# Shaping a minibinder against a DUF2170 protein

The target is a DUF2170 family protein from Corallincola. The site spans several of its strands and the neighboring helices and loops, mixing nonpolar patches with charged side chains. The binder has 64 residues and meets this surface with four strands.

Target sequence: MSWTTQTLLDAMYELDAITSGEVTVSLVGDCLAATMHEQGDLPVVISISEDQMLMESVLFPVAVVKDKVALNDEFLRNHKYLPLSTVAIETINGEDHYVLFGALSATSTIENVMLELTSLADNVLTVAEACEDQIARHPAAE

Starting binder: MESWYKEARVSLDEDFAYVNSVEVVSDEDEVREYVTFTILEIDEDGNEEVLAEYDGSRILREKN

In silico complex, binder last:
Amino acid sequence: MSWTTQTLLDAMYELDAITSGEVTVSLVGDCLAATMHEQGDLPVVISISEDQMLMESVLFPVAVVKDKVALNDEFLRNHKYLPLSTVAIETINGEDHYVLFGALSATSTIENVMLELTSLADNVLTVAEACEDQIARHPAAE
Amino acid sequence: MESWYKEARVSLDEDFAYVNSVEVVSDEDEVREYVTFTILEIDEDGNEEVLAEYDGSRILREKN
Repeated sequence: MSWTTQTLLDAMYELDAITSGEVTVSLVGDCLAATMHEQGDLPVVISISEDQMLMESVLFPVAVVKDKVALNDEFLRNHKYLPLSTVAIETINGEDHYVLFGALSATSTIENVMLELTSLADNVLTVAEACEDQIARHPAAE
Repeated sequence: MESWYKEARVSLDEDFAYVNSVEVVSDEDEVREYVTFTILEIDEDGNEEVLAEYDGSRILREKN
């Protein structure tokens, strides 16, 4: 019994987090777009394949990082301490970006889906705060 | 065609901020994500100037 984005949306609309306005979700094609209002209106995109649900939030381009070699080493050493989230680099239109994502079974309970979504959003805030000093203020200093 | 847009702003310090924006667009061929990262300089009067902007897009789903 695997979720589709429509069946997941329907189930999410019954949850207190959505009815209270802590999270809003919308269907766009066969993807879900979530706004995490308690985490600074963070956008999260959710997609479902046959077996996997993927939740992803884009952090920032690699190009704005002062010392990407050091940051990459730190991420590889430490990302397992971000509960239920993984740091990766993804090429978006030829530009590398850091992303944070979570991958679940498409058969996960609604409770586990919401735990993953909330954990991802909290971890994005943690990572963003930890990385503030790494973001170049004047891009020419890259 | 369906679309969704959201942006989030983070202050780096009193003189600088960045804005992440995400747009997801679904048309007959694909669902595509557009991302923008903008670095702003904020002067003492609160006026904002764009110092840099990075754009990208990727296909999230191809429709057959």

Every structure and binding outcome here is computed rather than measured. Each mutant is made from the working design, the best so far, and compared with it.

## 1. K6→Y, F16→T and S57→W

Binder K6 lies against target T35 and P43 and forms a salt bridge with D41. Binder F16 rests on target R137 and H138, while binder S57 only grazes I92 and N93.

Set against the working design, the mutant is predicted to bind less well. It has no reliable pose, and blame cannot be divided among the mutations.

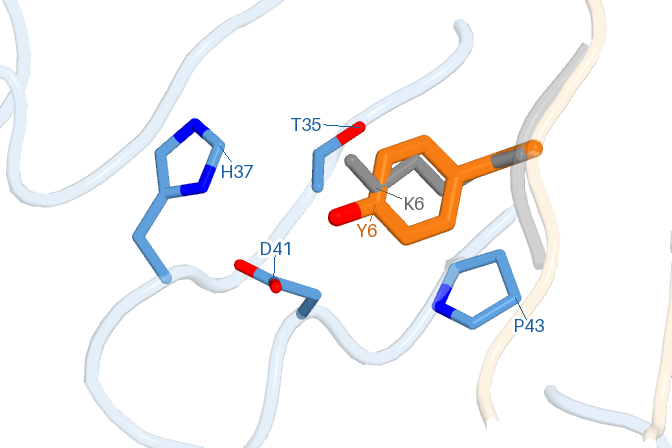
K6→Y near target T35, D41 and P43, with the old side chain gray, the new one orange and target residues blue. These views use one predicted model apiece and draw its polar contacts as dashes; the text follows the consensus of the predictions, so the two can differ.

## 2. F37→Q

Binder F37 sits on a nonpolar patch formed by target F60, P61 and V64.

In the presence of F37→Q, predicted binding falls sharply, and the binder's placement becomes uncertain. A polar amide is probably a poor substitute for a ring that shields this patch from water.

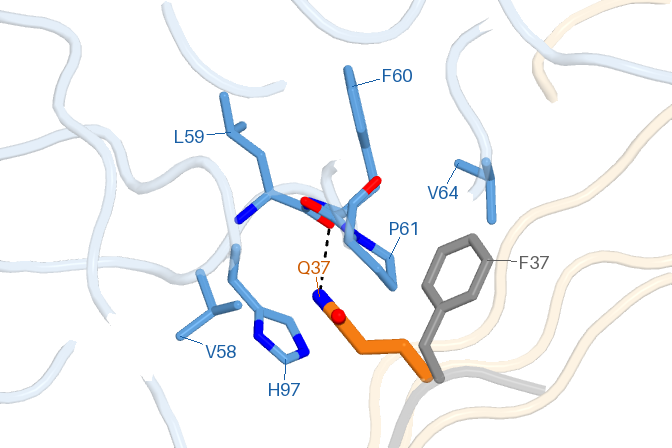
F37→Q near target F60, P61 and V64.

## 3. E33→K, F37→N and A52→F

Binder E33 skims target V45 and V58, binder F37 covers the patch around P61, and binder A52 touches P139.

With these mutations in place, the binder is predicted to underperform the working design badly. No dependable pose emerges. Given mutant 2, losing F37 could be explanation enough, so we learn little about the other positions.

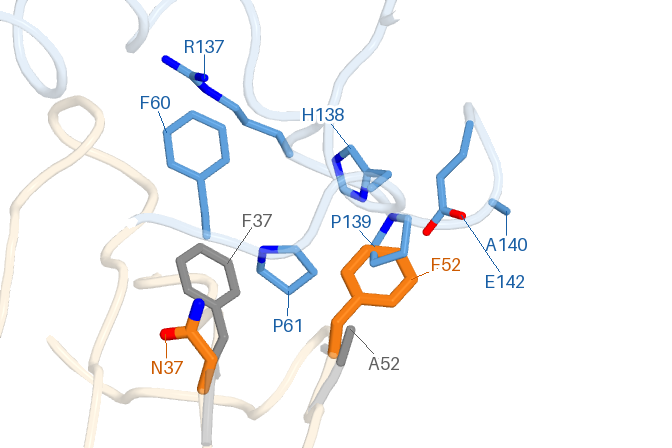
F37→N and A52→F near target F60, P61 and P139, with the mutant laid onto the earlier design's pose.

## 4. Y18→R, V31→A and A52→S

Binder Y18, V31 and A52 contact target I135, C31 and P139, respectively.

With this set, the binder is expected to hold the target far less firmly, and its position is unresolved. Each mutation shrinks a nonpolar contact surface or makes it more polar, which may add up, but none is tested alone.

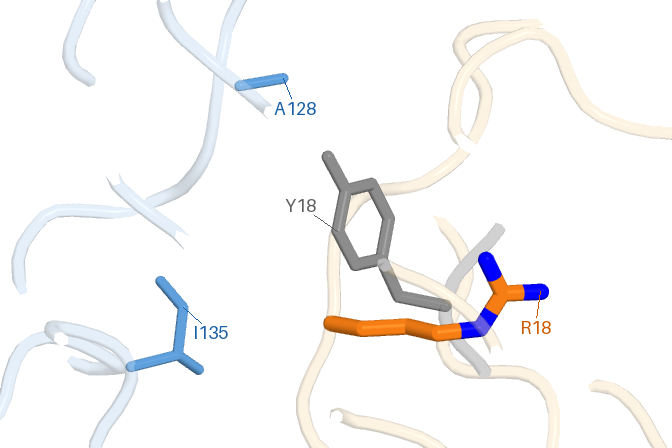
Y18→R near target A128 and I135.

## 5. W4→Y, F16→W and V35→K

Binder W4 covers target V28, A33 and P43. Binder F16 leans on target R137 and H138, and binder V35 meets I92 and H97.

Between mutant and working design, the predicted advantage goes to the working design. The mutant cannot be placed with confidence. The smaller ring at 4, the larger ring at 16 and the charge at 35 are all possible causes.

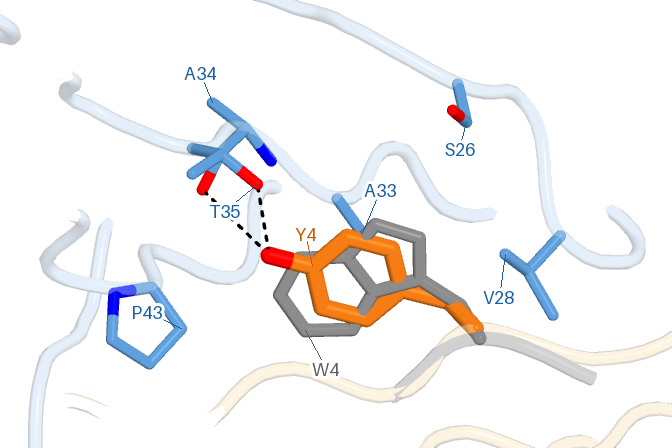
W4→Y near target V28, A33 and P43.

## 6. D13→N

Binder D13 forms a salt bridge with target R137.

With D13→N present, modelled binding appears diminished, and no trustworthy pose is found. Asparagine keeps nearly the same shape but drops the negative charge, suggesting that the charge pairing matters.

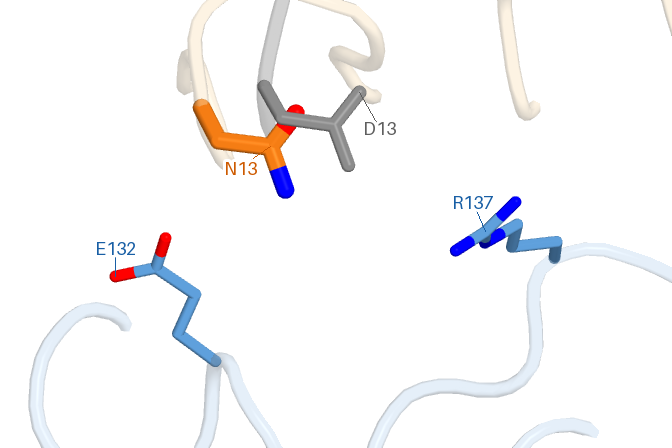
D13→N near target E132 and R137.

## 7. L51→Y

Binder L51 only brushes target R137 and H138.

With L51→Y in place, the binder roughly matches the working design in predicted binding. The tyrosine lies against both residues and hydrogen bonds to their backbone. These added contacts bring no evident gain, perhaps because they replace bonds to water, and L51 stays.

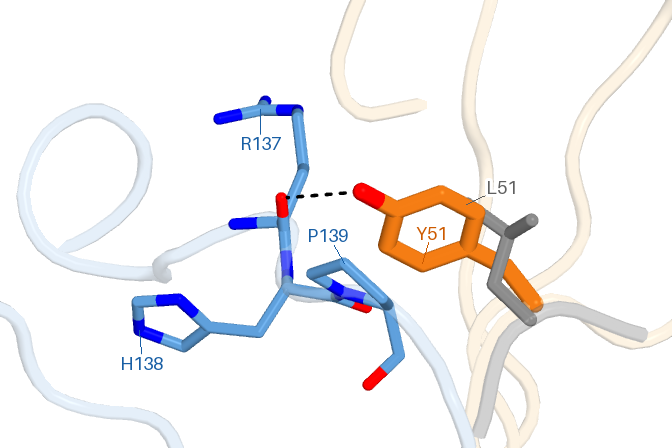
L51→Y near target R137 and H138.

## 8. A8→F

Binder A8 hardly reaches target G40, D41 and P43.

With A8→F, the binder is predicted to hold the target much more firmly. The ring settles against target G40, L42, P43 and L125, and binder V10 gains contact with target A128. Phenylalanine probably fills a largely nonpolar space that alanine leaves open. This mutant becomes the working design.

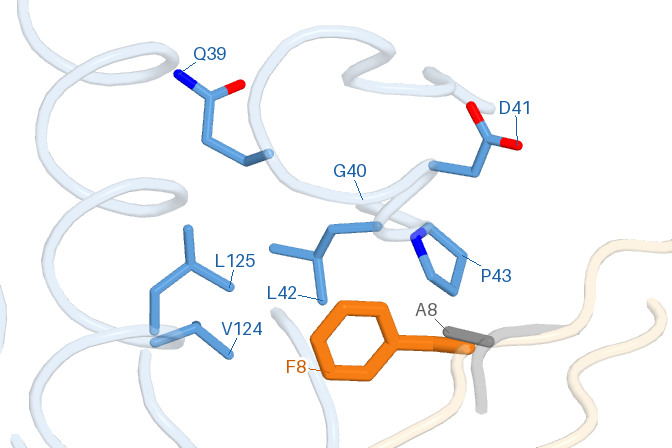
A8→F near target G40, L42, P43 and L125.

## 9. D13→V, V31→W and R61→W

Binder D13 pairs with target R137, and binder V31 touches C31. Binder R61 forms a salt bridge with target D30 and a hydrogen bond to the backbone of I48.

Comparing predicted binding, the working design wins by a wide margin. The mutant lacks a credible pose. It gives up the charges behind both salt bridges while adding bulk, and mutant 6 suggests that the loss at position 13 contributes.

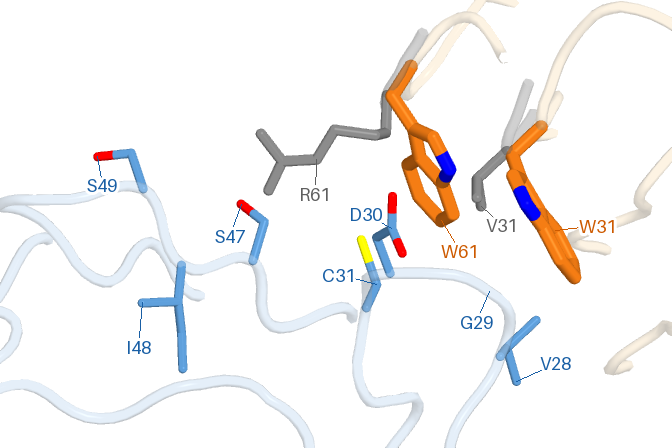
R61→W and V31→W near target D30, C31 and I48.

## 10. K6→N

In the current working design, binder K6 rests on target T35 and P43, without its earlier salt bridge to D41.

In the presence of K6→N, computed binding appears essentially unaffected. Asparagine hydrogen bonds to target T35 and the backbone of D41, and binder F8 also reaches target V124. A positive charge seems dispensable here, though K6 is retained.

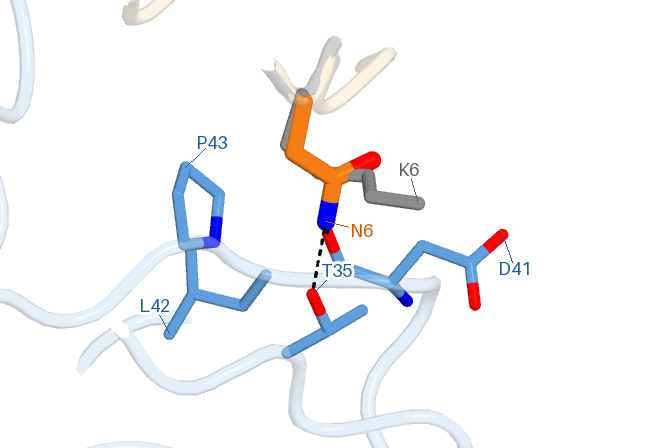
K6→N near target T35, D41 and P43.

## 11. V22→M, F37→N and L60→W

Binder V22 contacts target P43, binder F37 sits on the patch around P61, and binder L60 touches C31.

Carrying these mutations, the binder is predicted to fall far short of the working design, with no clear placement. Once again a polar residue replaces F37, which could mask any effect of the other mutations.

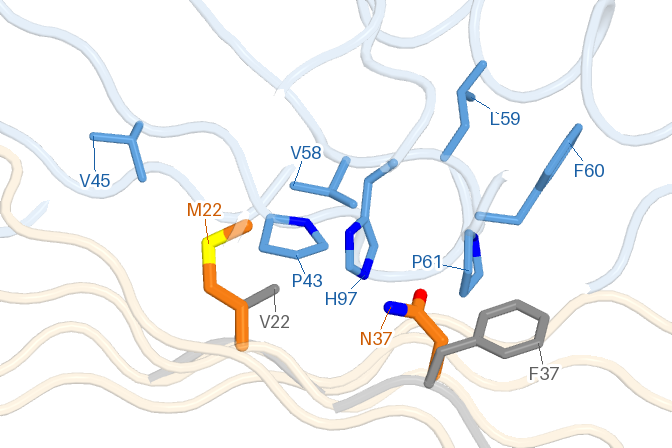
F37→N and V22→M near target P43, F60 and P61.

## 12. S26→M, E33→L and I39→M

Binder S26 touches target V28, binder E33 skims V45 and V58, and binder I39 lies against V64 and P139.

With these mutations, the binder is expected to hold the target about as firmly. Binder M26 meets target G29, L33 still only grazes target V45, and M39 keeps target P139 but loses V64. Elsewhere, binder M1 gains target S26 and V28, and binder V35 gains H97, while binder E2 loses its hydrogen bond to the target G29 backbone. Gains and losses may cancel, and the working design stands.

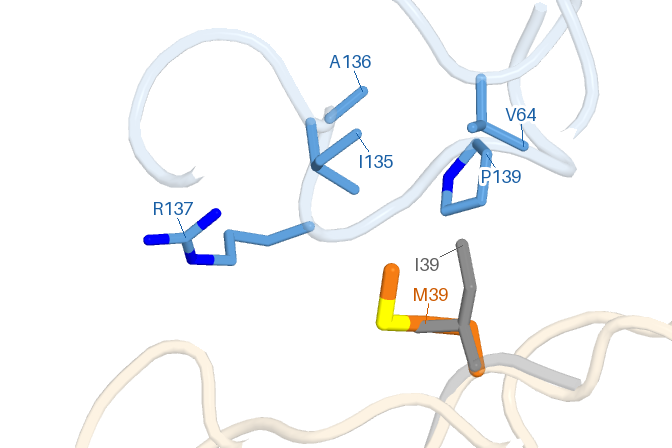
I39→M near target V64 and P139.

## 13. W4→V

Binder W4 now spreads across target V28, A33, A34 and P43.

W4→V versus the working design: the predicted advantage lies with the working design. Valine keeps target V28 and A33 but misses A34 and P43. This broad patch seems to need a broad side chain, a reading that also fits mutant 5.

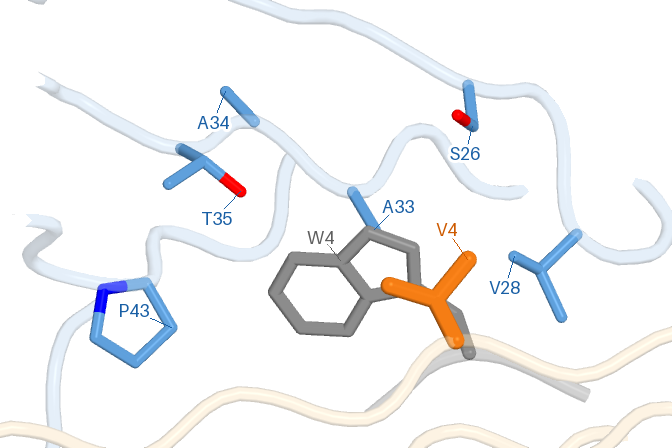
W4→V near target V28, A33, A34 and P43.

## 14. R61→K

Binder R61 lies against target D30, pairs with its charge and hydrogen bonds to the I48 backbone.

With R61→K present, predicted binding appears little changed. Lysine loses the packing against D30 but preserves the salt bridge and hydrogen bond, so a long, positive side chain probably suffices. R61 remains.

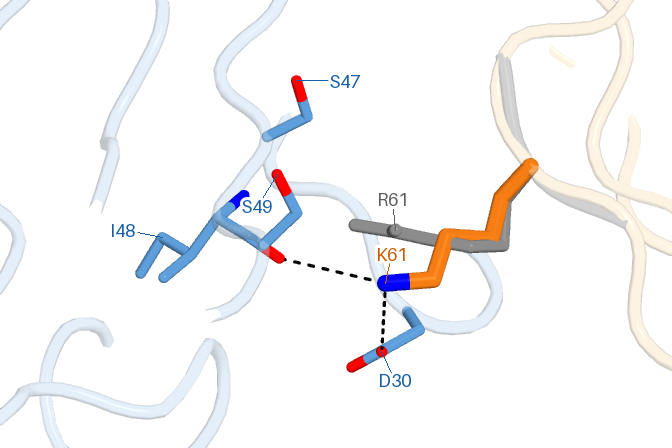
R61→K near target D30 and I48.

## 15. F16→Y

Binder F16 rests on target R137 and H138.

With F16→Y in place, the binder is about level with the working design in modelled binding. Tyrosine keeps the R137 contact and loses H138, which suggests that the latter adds little. The mutation is not kept.

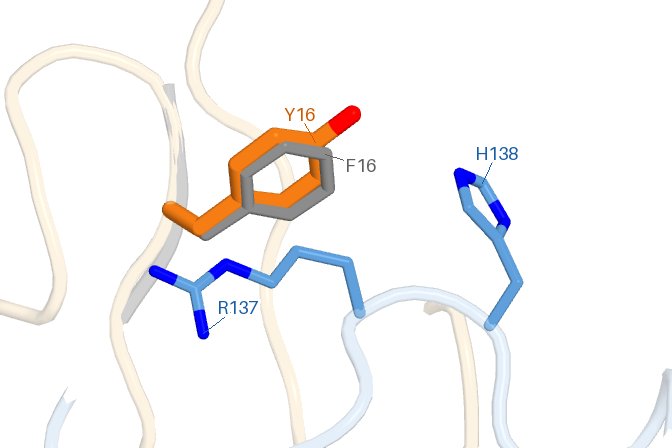
F16→Y near target R137 and H138.

## 16. F16→H, V35→I and G56→D

Binder F16 contacts target R137 and H138. Binder V35 now only grazes target V58, and binder G56 scarcely meets I92 and N93.

With this combination, the binder is predicted to hold the target more firmly. Binder H16 keeps target R137, and binder I35 makes fuller contact with V58. Binder D56 lies against target N93, E95 and H97, hydrogen bonding to H97. Binder I39 also gains target R137, and binder Y54 gains A63.

The longer nonpolar side chain at 35 and the new hydrogen bond at 56 are plausible contributors, but no mutation is isolated. All three are carried forward.

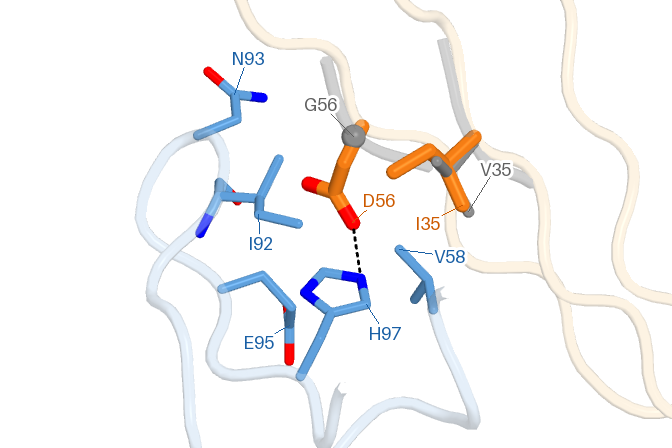
G56→D and V35→I near target V58, N93, E95 and H97.

## The resulting design

The best design overall carries A8→F, F16→H, V35→I and G56→D. Its modelled interface is confident, and it is predicted to bind far better than the starting binder.

Final binder: MESWYKEFRVSLDEDHAYVNSVEVVSDEDEVREYITFTILEIDEDGNEEVLAEYDDSRILREKN

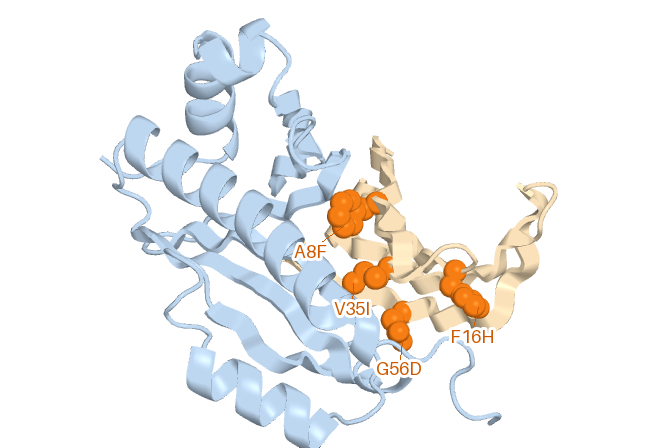
The whole final complex, with the target pale blue, the binder pale orange and side chains that differ from the start as orange spheres.

## What this target wants

The predictions favor large aromatic side chains on the target's nonpolar patches: binder F37 on target F60, P61 and V64, binder F8 on L42, P43 and L125, and binder W4 on V28, A33, A34 and P43. They also favor a negative charge at binder position 13, opposite target R137. At binder position 61, facing target D30, arginine and lysine serve about equally.

Binder H16, I35 and D56 are favored as a group. Positions 6, 16 and 51 tolerate some substitution, and extra hydrogen bonds at 6 or 51 bring no clear predicted benefit. The predictions argue most directly against a polar amide at 37, a small side chain at 4 or 8, and loss of the charge at 13.